# A nanobody against a Shewanella STAS domain protein

Target, a STAS domain-containing protein from Shewanella: MLEFVTQGDRCKLVGELSQQAVVQHWPKVDGLIGNQVNNLDLSGLIYSDTAGIALLIHLCGLATQAGRTLTLHSAPAQLQKLIGLYDLQDFFVEEAQ

Starting nanobody (VHH): EVQLVESGGGLVQTGGSLRLSCTASGSISNFLFMGWYRQVPGTQYELVAGILADGVELYEDSVKGRFTISRDNAKNTLYLQMNSLKPEDTGMYYCAGFRVGRRSWSWGQGTQVTVSS

A model of the two together, with the target as the first chain:
């Protein structure tokens, strides 16, 4: 199960960002970019796979086409392994706590 | 750098069909994601259909059952078969994809689709 908790220009993703969740929520999640969300908080994710990574990268691309920057914050350890595997570090920000 | 070139757009009547093609200048086998995006001027780009590296297909709700995305890795080409077209399908259609090894997006220049009533 994947939940989106939006407050202002920030949206926190909570749960599993899996292929199943991507299929369920895409393309409805594109509305985040239309609603001026510029920051995704990934700290609540407990799991992601390649489909989940593709969704995040897609949202970044969509924001860029709209003249904005979507910043991805606080990826948890499991997601950081996938980010490293695909050399995607430039798209993610490690948030200091 | 892989360049993407779209073709197959045009003017068609409601209920008609079009097939869009997107030919890449290089291999598409290592794209993490490829998709067709559309834009009506003055609006946000929206993903119409996408295909993941493992073959999973994604569709906007309004096009499900009418549009089919596919790819041919041997020809380095992504397709969008568009059936039962409606005036609300009108827009500029862009092919785009993200290559893992290059960590960059490639976007085409777009092909216009216009559906008349």
């Amino acid at each position: 199960m994947l939940e989106f908790v939006t407050q202002g220009d920030r949206c926190k993703l909570v749960g599993e960002l899996s292929q199943q969740a991507v299929v369920q929520h895409w393309p409805k999640v594109d509305g985040l970019i239309g609603n001026q969300v510029n920051n995704l908080d990934l700290s609540g994710l407990i799991y992601s796979d390649t489909a989940g990574i593709a969704l995040l990268i897609h949202l970044c691309g969509l924001a860029t086409q709209a003249g904005r920057t979507l910043t991805l914050h606080s990826a948890p350890a499991q997601l950081q392994k996938l980010i490293g595997l695909y050399d995607l570090q430039d798209f993610f920000v490690e948030e200091a706590q | 750098e892989v360049q993407l070139v779209e073709s197959g757009g045009g003017l068609v009547q409601t209920g008609g069909s079009l097939r869009l093609s997107c030919t890449a200048s290089g291999s598409i086998s290592n794209f993490l994601f490829m998709g067709w995006y559309r834009q009506v001027p003055g609006t946000q780009y929206e993903l119409v259909a996408g295909i993941l590296a493992d073959g999973v297909e994604l569709y906007e709700d309004s096009v499900k059952g009418r549009f089919t995305i596919s790819r041919d890795n041997a020809k380095n080409t992504l397709y969008l078969q568009m059936n039962s077209l409606k005036p609300e399908d009108t827009g500029m259609y862009y092919c785009a994809g993200f290559r893992v090894g290059r960590r960059s997006w490639s976007w085409g220049q777009g092909t216009q689709v216009t559906v008349s009533s």

The site was largely helical. The nanobody's CDR2 lay against target Q19, V22, V23, W26 and A51, CDR1 against W26 and A54, and CDR3 across I57, H58, G61 and the stretch from Y86 to F91. Its framework also reached target H58, L62 and Q65. Numbering is sequential along each chain, not an antibody scheme. All structures and effects described here came from a model's assessment of the interface, not from measurement.

## D54->E + R103->K

The D54->E + R103->K variant outperformed the starting design in silico. In CDR3, R103 had hydrogen-bonded to the backbone of target D87, whereas K103 formed salt bridges with D87 and D90, a plausible advantage beside an acidic loop. E54 in CDR2 stayed peripheral, and binder L32 picked up target I53. Neither replacement was tested alone, and both entered the running best.

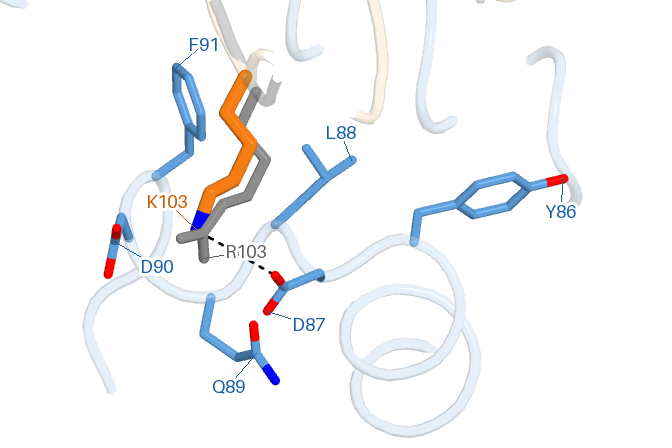
R103->K beside target D87 and D90, with the old side chain gray, the new one orange and target residues blue. Only one of the repeated predictions is pictured each time, with dashes for its possible hydrogen bonds; the text follows the consensus of the predictions, so the two can differ.

## L32->T + F33->Y

With L32->T + F33->Y in CDR1, predicted affinity fell sharply. L32 had rested on target I53 and A54, and F33 on W26, but the model could not place the variant reliably. Both replacements brought hydroxyls to a nonpolar surface, which may have been costly. The pair was dropped.

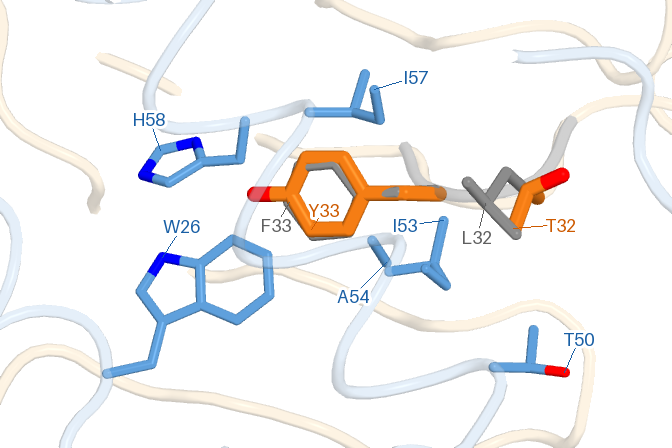
L32->T + F33->Y laid onto the earlier design's pose, near target W26, I53 and A54.

## L32->F + L52->W + Y59->R

L32->F + L52->W + Y59->R was predicted to impair binding severely and was discarded. No dependable binding arrangement emerged. The leucines had lain against target I53, A54 and A51, where aromatic rings may have been too bulky. In CDR2, Y59 had only grazed target W26 and P27, and the arginine's share of the loss was unknown.

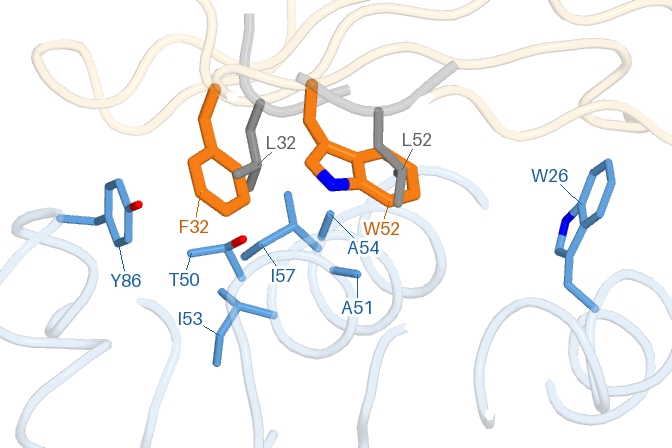
L32->F + L52->W with target residues including A51, I53 and A54.

## Y59->P + F98->N

The Y59->P + F98->N variant was far less likely to bind, by the model, and was not kept. Its position on the target was unresolved. F98 in CDR3 had covered target I57, L88 and F91, a greasy patch offering little to an amide. Proline could also have distorted the CDR2 backbone, so either replacement might have been responsible.

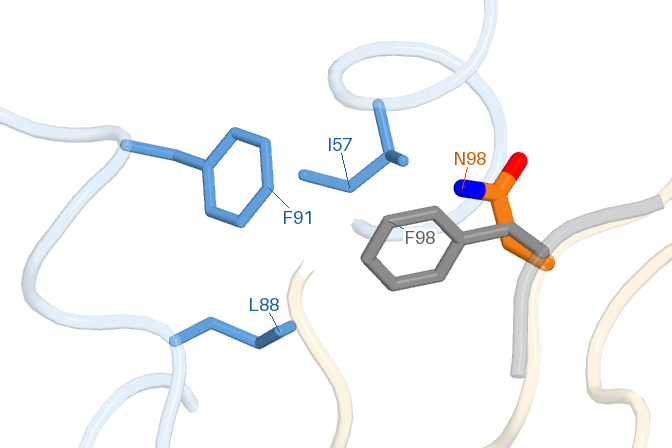
F98->N laid onto the earlier design's pose, facing target I57, L88 and F91.

## L32->N

On its own, L32->N underperformed the running best by a wide margin in silico, again without a credible docked structure. Asparagine is close to leucine in size, so the likely problem was polarity: against target I53 and A54, an amide would shed water without finding new partners. Leucine stayed.

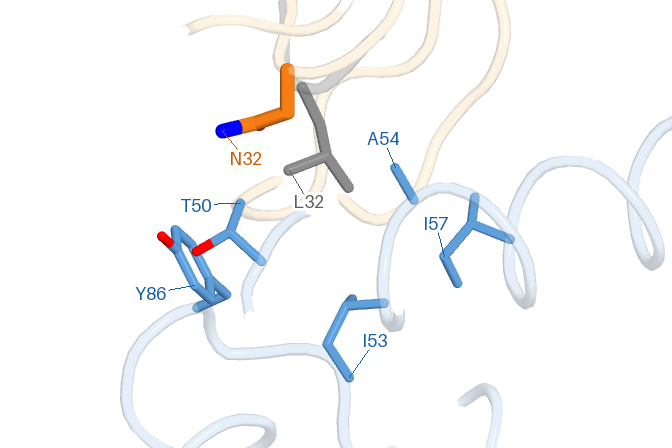
L32->N laid onto the earlier design's pose, near target I53 and A54.

## V56->T + R102->A + W105->M

Predicted affinity rose substantially with V56->T + R102->A + W105->M. In CDR2, threonine kept valine's shape while turning a simple contact with target Q19 into a hydrogen bond. In CDR3, R102 had lacked a steady partner, and A102 just brushed target F91.

The slimmer M105 retained target I57 and G61 but gave up H58, while binder F33 gained A54, I57 and H58. Removing the indole may have let CDR1 settle closer, although the credit could not be divided. All three replacements were carried forward.

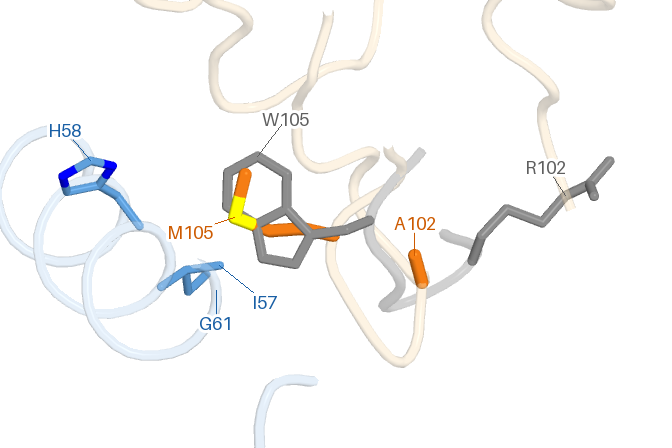
W105->M + R102->A, with target I57, H58 and G61.

## F98->A

F98->A was predicted to improve binding and joined the running best. Alanine kept target I57 but let go of L88 and F91. Meanwhile binder L32 gained I57, Y86 and L88, although binder F33 and M105 lost some packing. The phenyl ring had apparently occupied space that L32 could use to better effect.

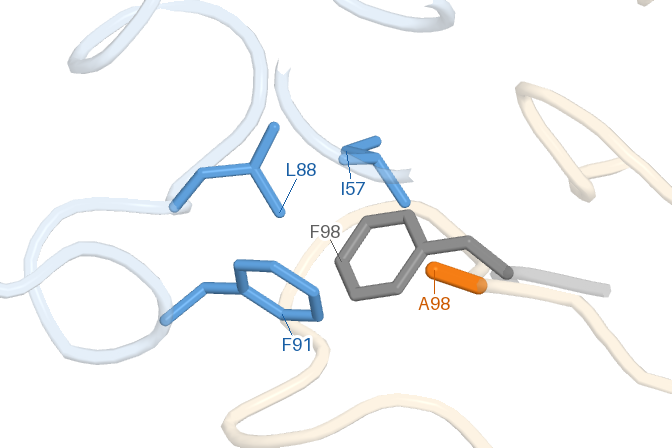
F98->A opposite target I57, L88 and F91.

## L32->M + A98->I + V100->T

In silico, L32->M + A98->I + V100->T underperformed badly and was set aside. M32 touched target I53 and L88 but lost leucine's contacts with I57 and Y86. I98 reached both I57 and F91, and T100 stayed on Y86 as valine had. Framework W107 also lost a hydrogen bond to target Q65. Enlarging residue 98 may have crowded residue 32 again, though this was not tested separately.

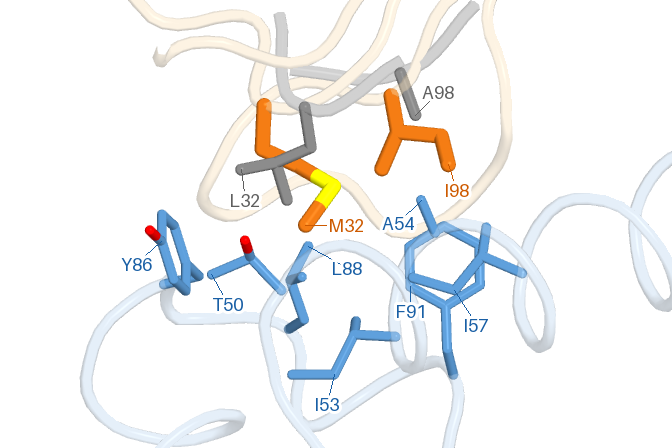
L32->M + A98->I among target I53, I57, Y86, L88 and F91.

## R99->K

R99->K was predicted to be harmless but no more helpful than arginine, which was retained. Either side chain at this CDR3 position only skimmed target L88, and the charge was conserved. Framework E60 slipped off target P27 without evident cost.

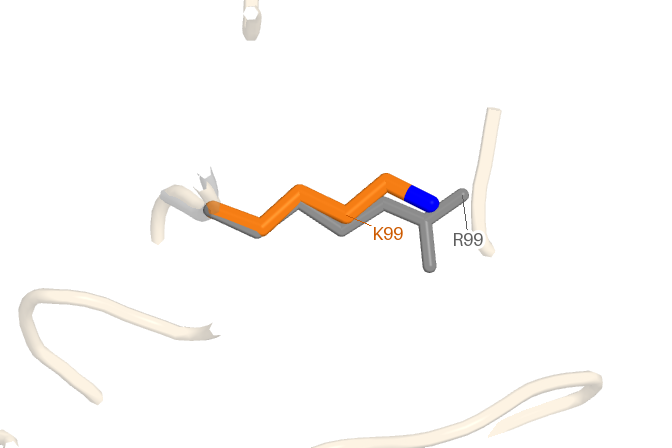
R99->K, with no target residue close enough to be drawn.

## S104->R

S104->R left predicted affinity essentially unchanged. Serine and arginine alike made only glancing contact with target F91, so the added length and charge apparently found no use at this edge of CDR3. The running best kept serine.

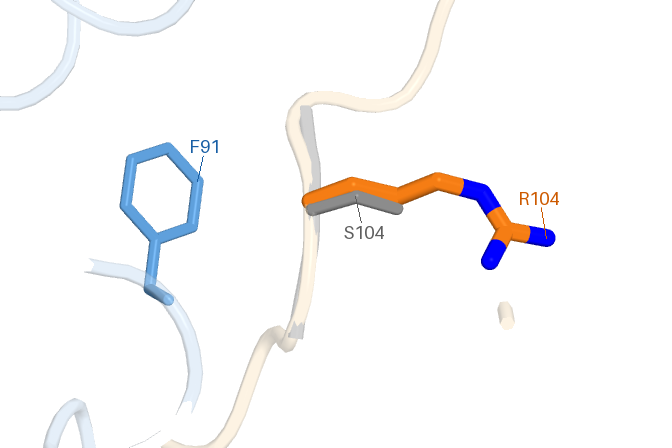
S104->R near target F91.

## F33->L + A53->L + V100->R

The F33->L + A53->L + V100->R variant was more likely to bind, by the model, and became the running best. L33 kept target W26 and A54 and added H58. In CDR2, A53 had made no lasting contact, whereas L53 reached target T50 and Y86.

R100 preserved valine's packing on Y86, then added a hydrogen bond to the backbone of target L85 and a salt bridge with D87. Arginine's aliphatic stem and charged tip seemed well matched to an aromatic residue beside an acid, but any of the three replacements could have contributed.

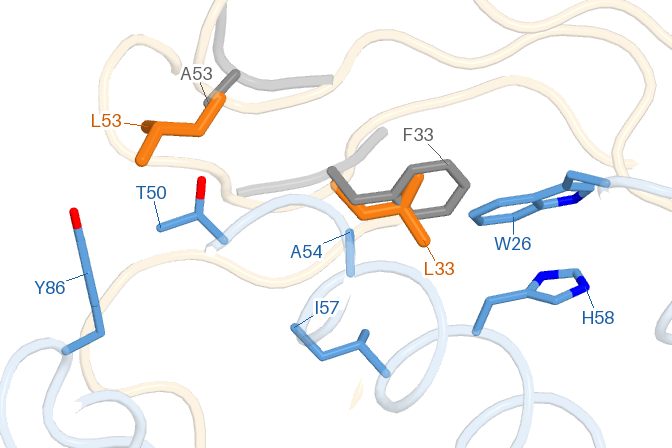
F33->L + A53->L with target W26, T50, A54, H58 and Y86.

## A98->E + A102->I + K103->H

A98->E + A102->I + K103->H was predicted to be very harmful, and none of it was adopted. The model found no convincing complex. A98 had by then been nestled against target I57 and F91, so burial of a carboxylate was a plausible cause. Binder A102 and K103 had been only marginally in touch with the target loop around F91.

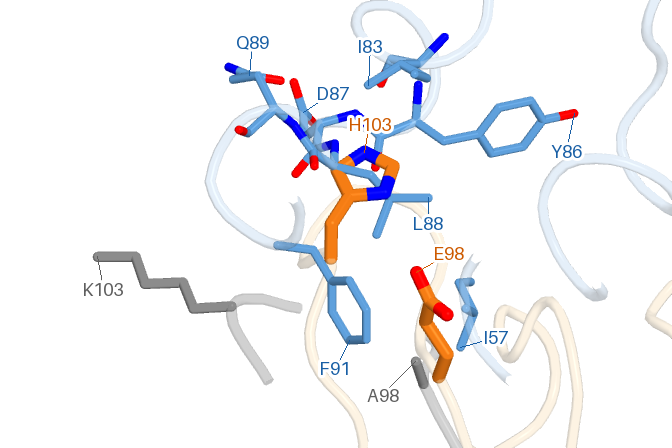
K103->H + A98->E laid onto the earlier design's pose, near target I57, D87, L88 and F91.

## L33->I + S104->L

With L33->I + S104->L, the variant performed about as well as the running best in silico and did not displace it. I33 held target A54 and traded W26 and H58 for I57, suggesting that either aliphatic shape could serve. L104 hardly met target F91, like the serine and arginine before it.

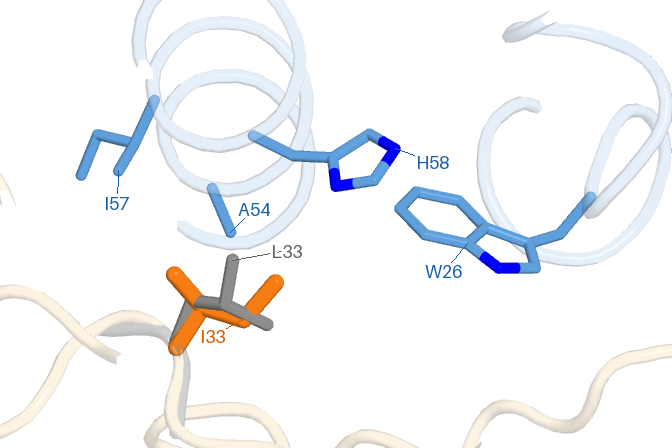
L33->I among target W26, A54, I57 and H58.

## L52->M + K103->H

Predicted affinity fell with L52->M + K103->H, so the pair was left out. Locally, both looked productive: M52 extended from target A51 to V22 and A54, and H103 hydrogen-bonded to D90. However, binder L32 lost target I57, L33 lost W26, and M105 lost F91. The new contacts may have come at the expense of more valuable central packing.

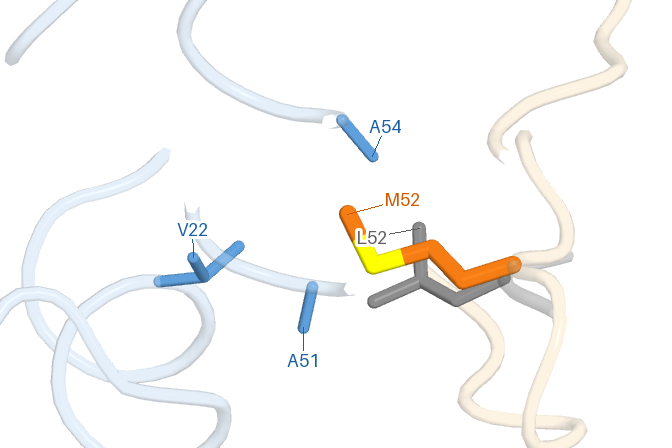
L52->M beside target V22, A51 and A54.

## L58->W + R100->Q + K103->Q

L58->W + R100->Q + K103->Q was predicted to impair binding markedly and was rejected. In CDR2, W58 kept target W26 and gained A54 but abandoned V22 and V23. Q100 still lay on target Y86 and hydrogen-bonded to its backbone, yet the D87 salt bridge was gone, and Q103 merely leaned on D90. Binder L32 also lost target I53 and I57. Disturbed packing and the removal of positive charge beside an acidic loop could both have mattered.

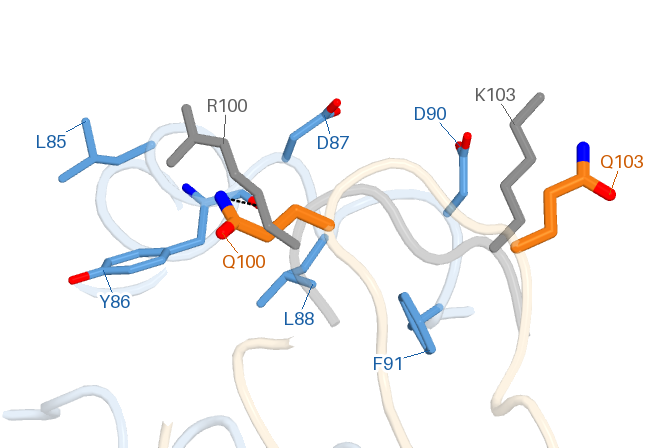
R100->Q + K103->Q along target L85, Y86, D87 and D90.

## L32->E

L32->E alone made the nanobody much less likely to bind, by the model, and leucine was kept. L32 had bridged target I53, I57, Y86 and L88, of which glutamate retained only L88. Binder L53 came away from T50 and Y86, and L33 from A54. New CDR3 contacts did not compensate, consistent with a charge being unwelcome in this hydrophobic cluster.

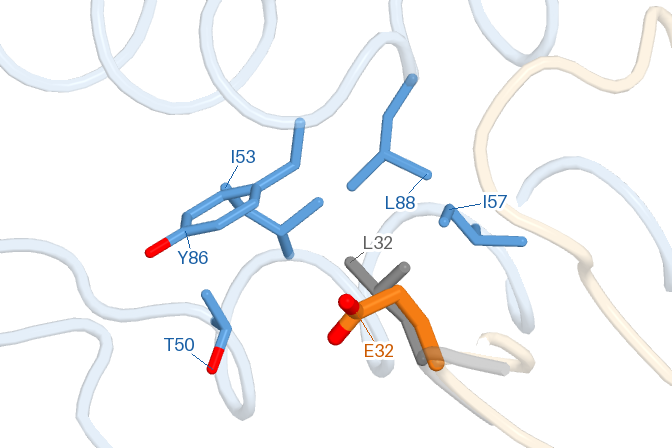
L32->E facing target I53, I57, Y86 and L88.

## The final design and the target's preferences

The best design overall was the one reached with F33->L + A53->L + V100->R. It also carried D54->E + V56->T + F98->A + R102->A + R103->K + W105->M, and it far outperformed the start in silico, with a confidently modelled interface.

Final nanobody: EVQLVESGGGLVQTGGSLRLSCTASGSISNFLLMGWYRQVPGTQYELVAGILLEGTELYEDSVKGRFTISRDNAKNTLYLQMNSLKPEDTGMYYCAGARRGAKSMSWGQGTQVTVSS

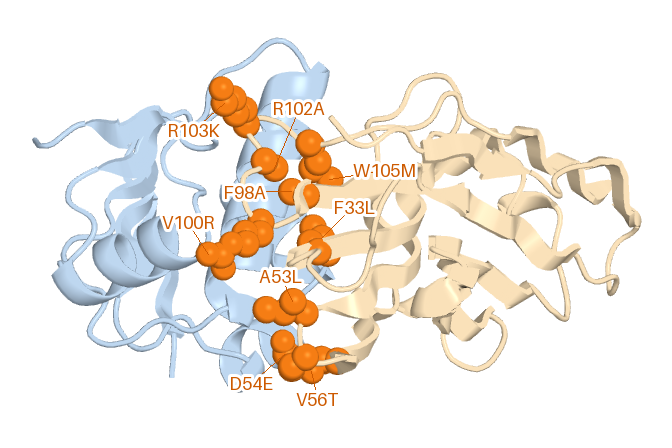
The whole final complex, with the target pale blue, the binder pale orange and side chains that differ from the start as orange spheres.

The predictions favored a hydrophobic center built on binder L32, set against target I53, I57, Y86 and L88. Every variant that changed it fared much worse, though only asparagine and glutamate were tried alone. Beside it, alanine was preferred to phenylalanine at binder 98, and leucine or isoleucine suited position 33. The best design surrounded these with flexible or aliphatic side chains: binder L52 on target A51, L53 on T50 and Y86, L58 on V22, V23 and W26, and M105 on G61 and F91.

At the rim, the favored combinations supplied matched polar partners, with binder T56 for target Q19 and R100 for the L85 backbone and D87. Framework Y37 and W107 hydrogen-bonded to target H58 and Q65, while binder 99 and 104 were indifferent to the replacements tried. The predictions argued against polar or charged groups in the center and, less directly, against large aromatics at binder 32, 52 and 58, or any new contact gained by pulling L32 off its hydrophobic patch.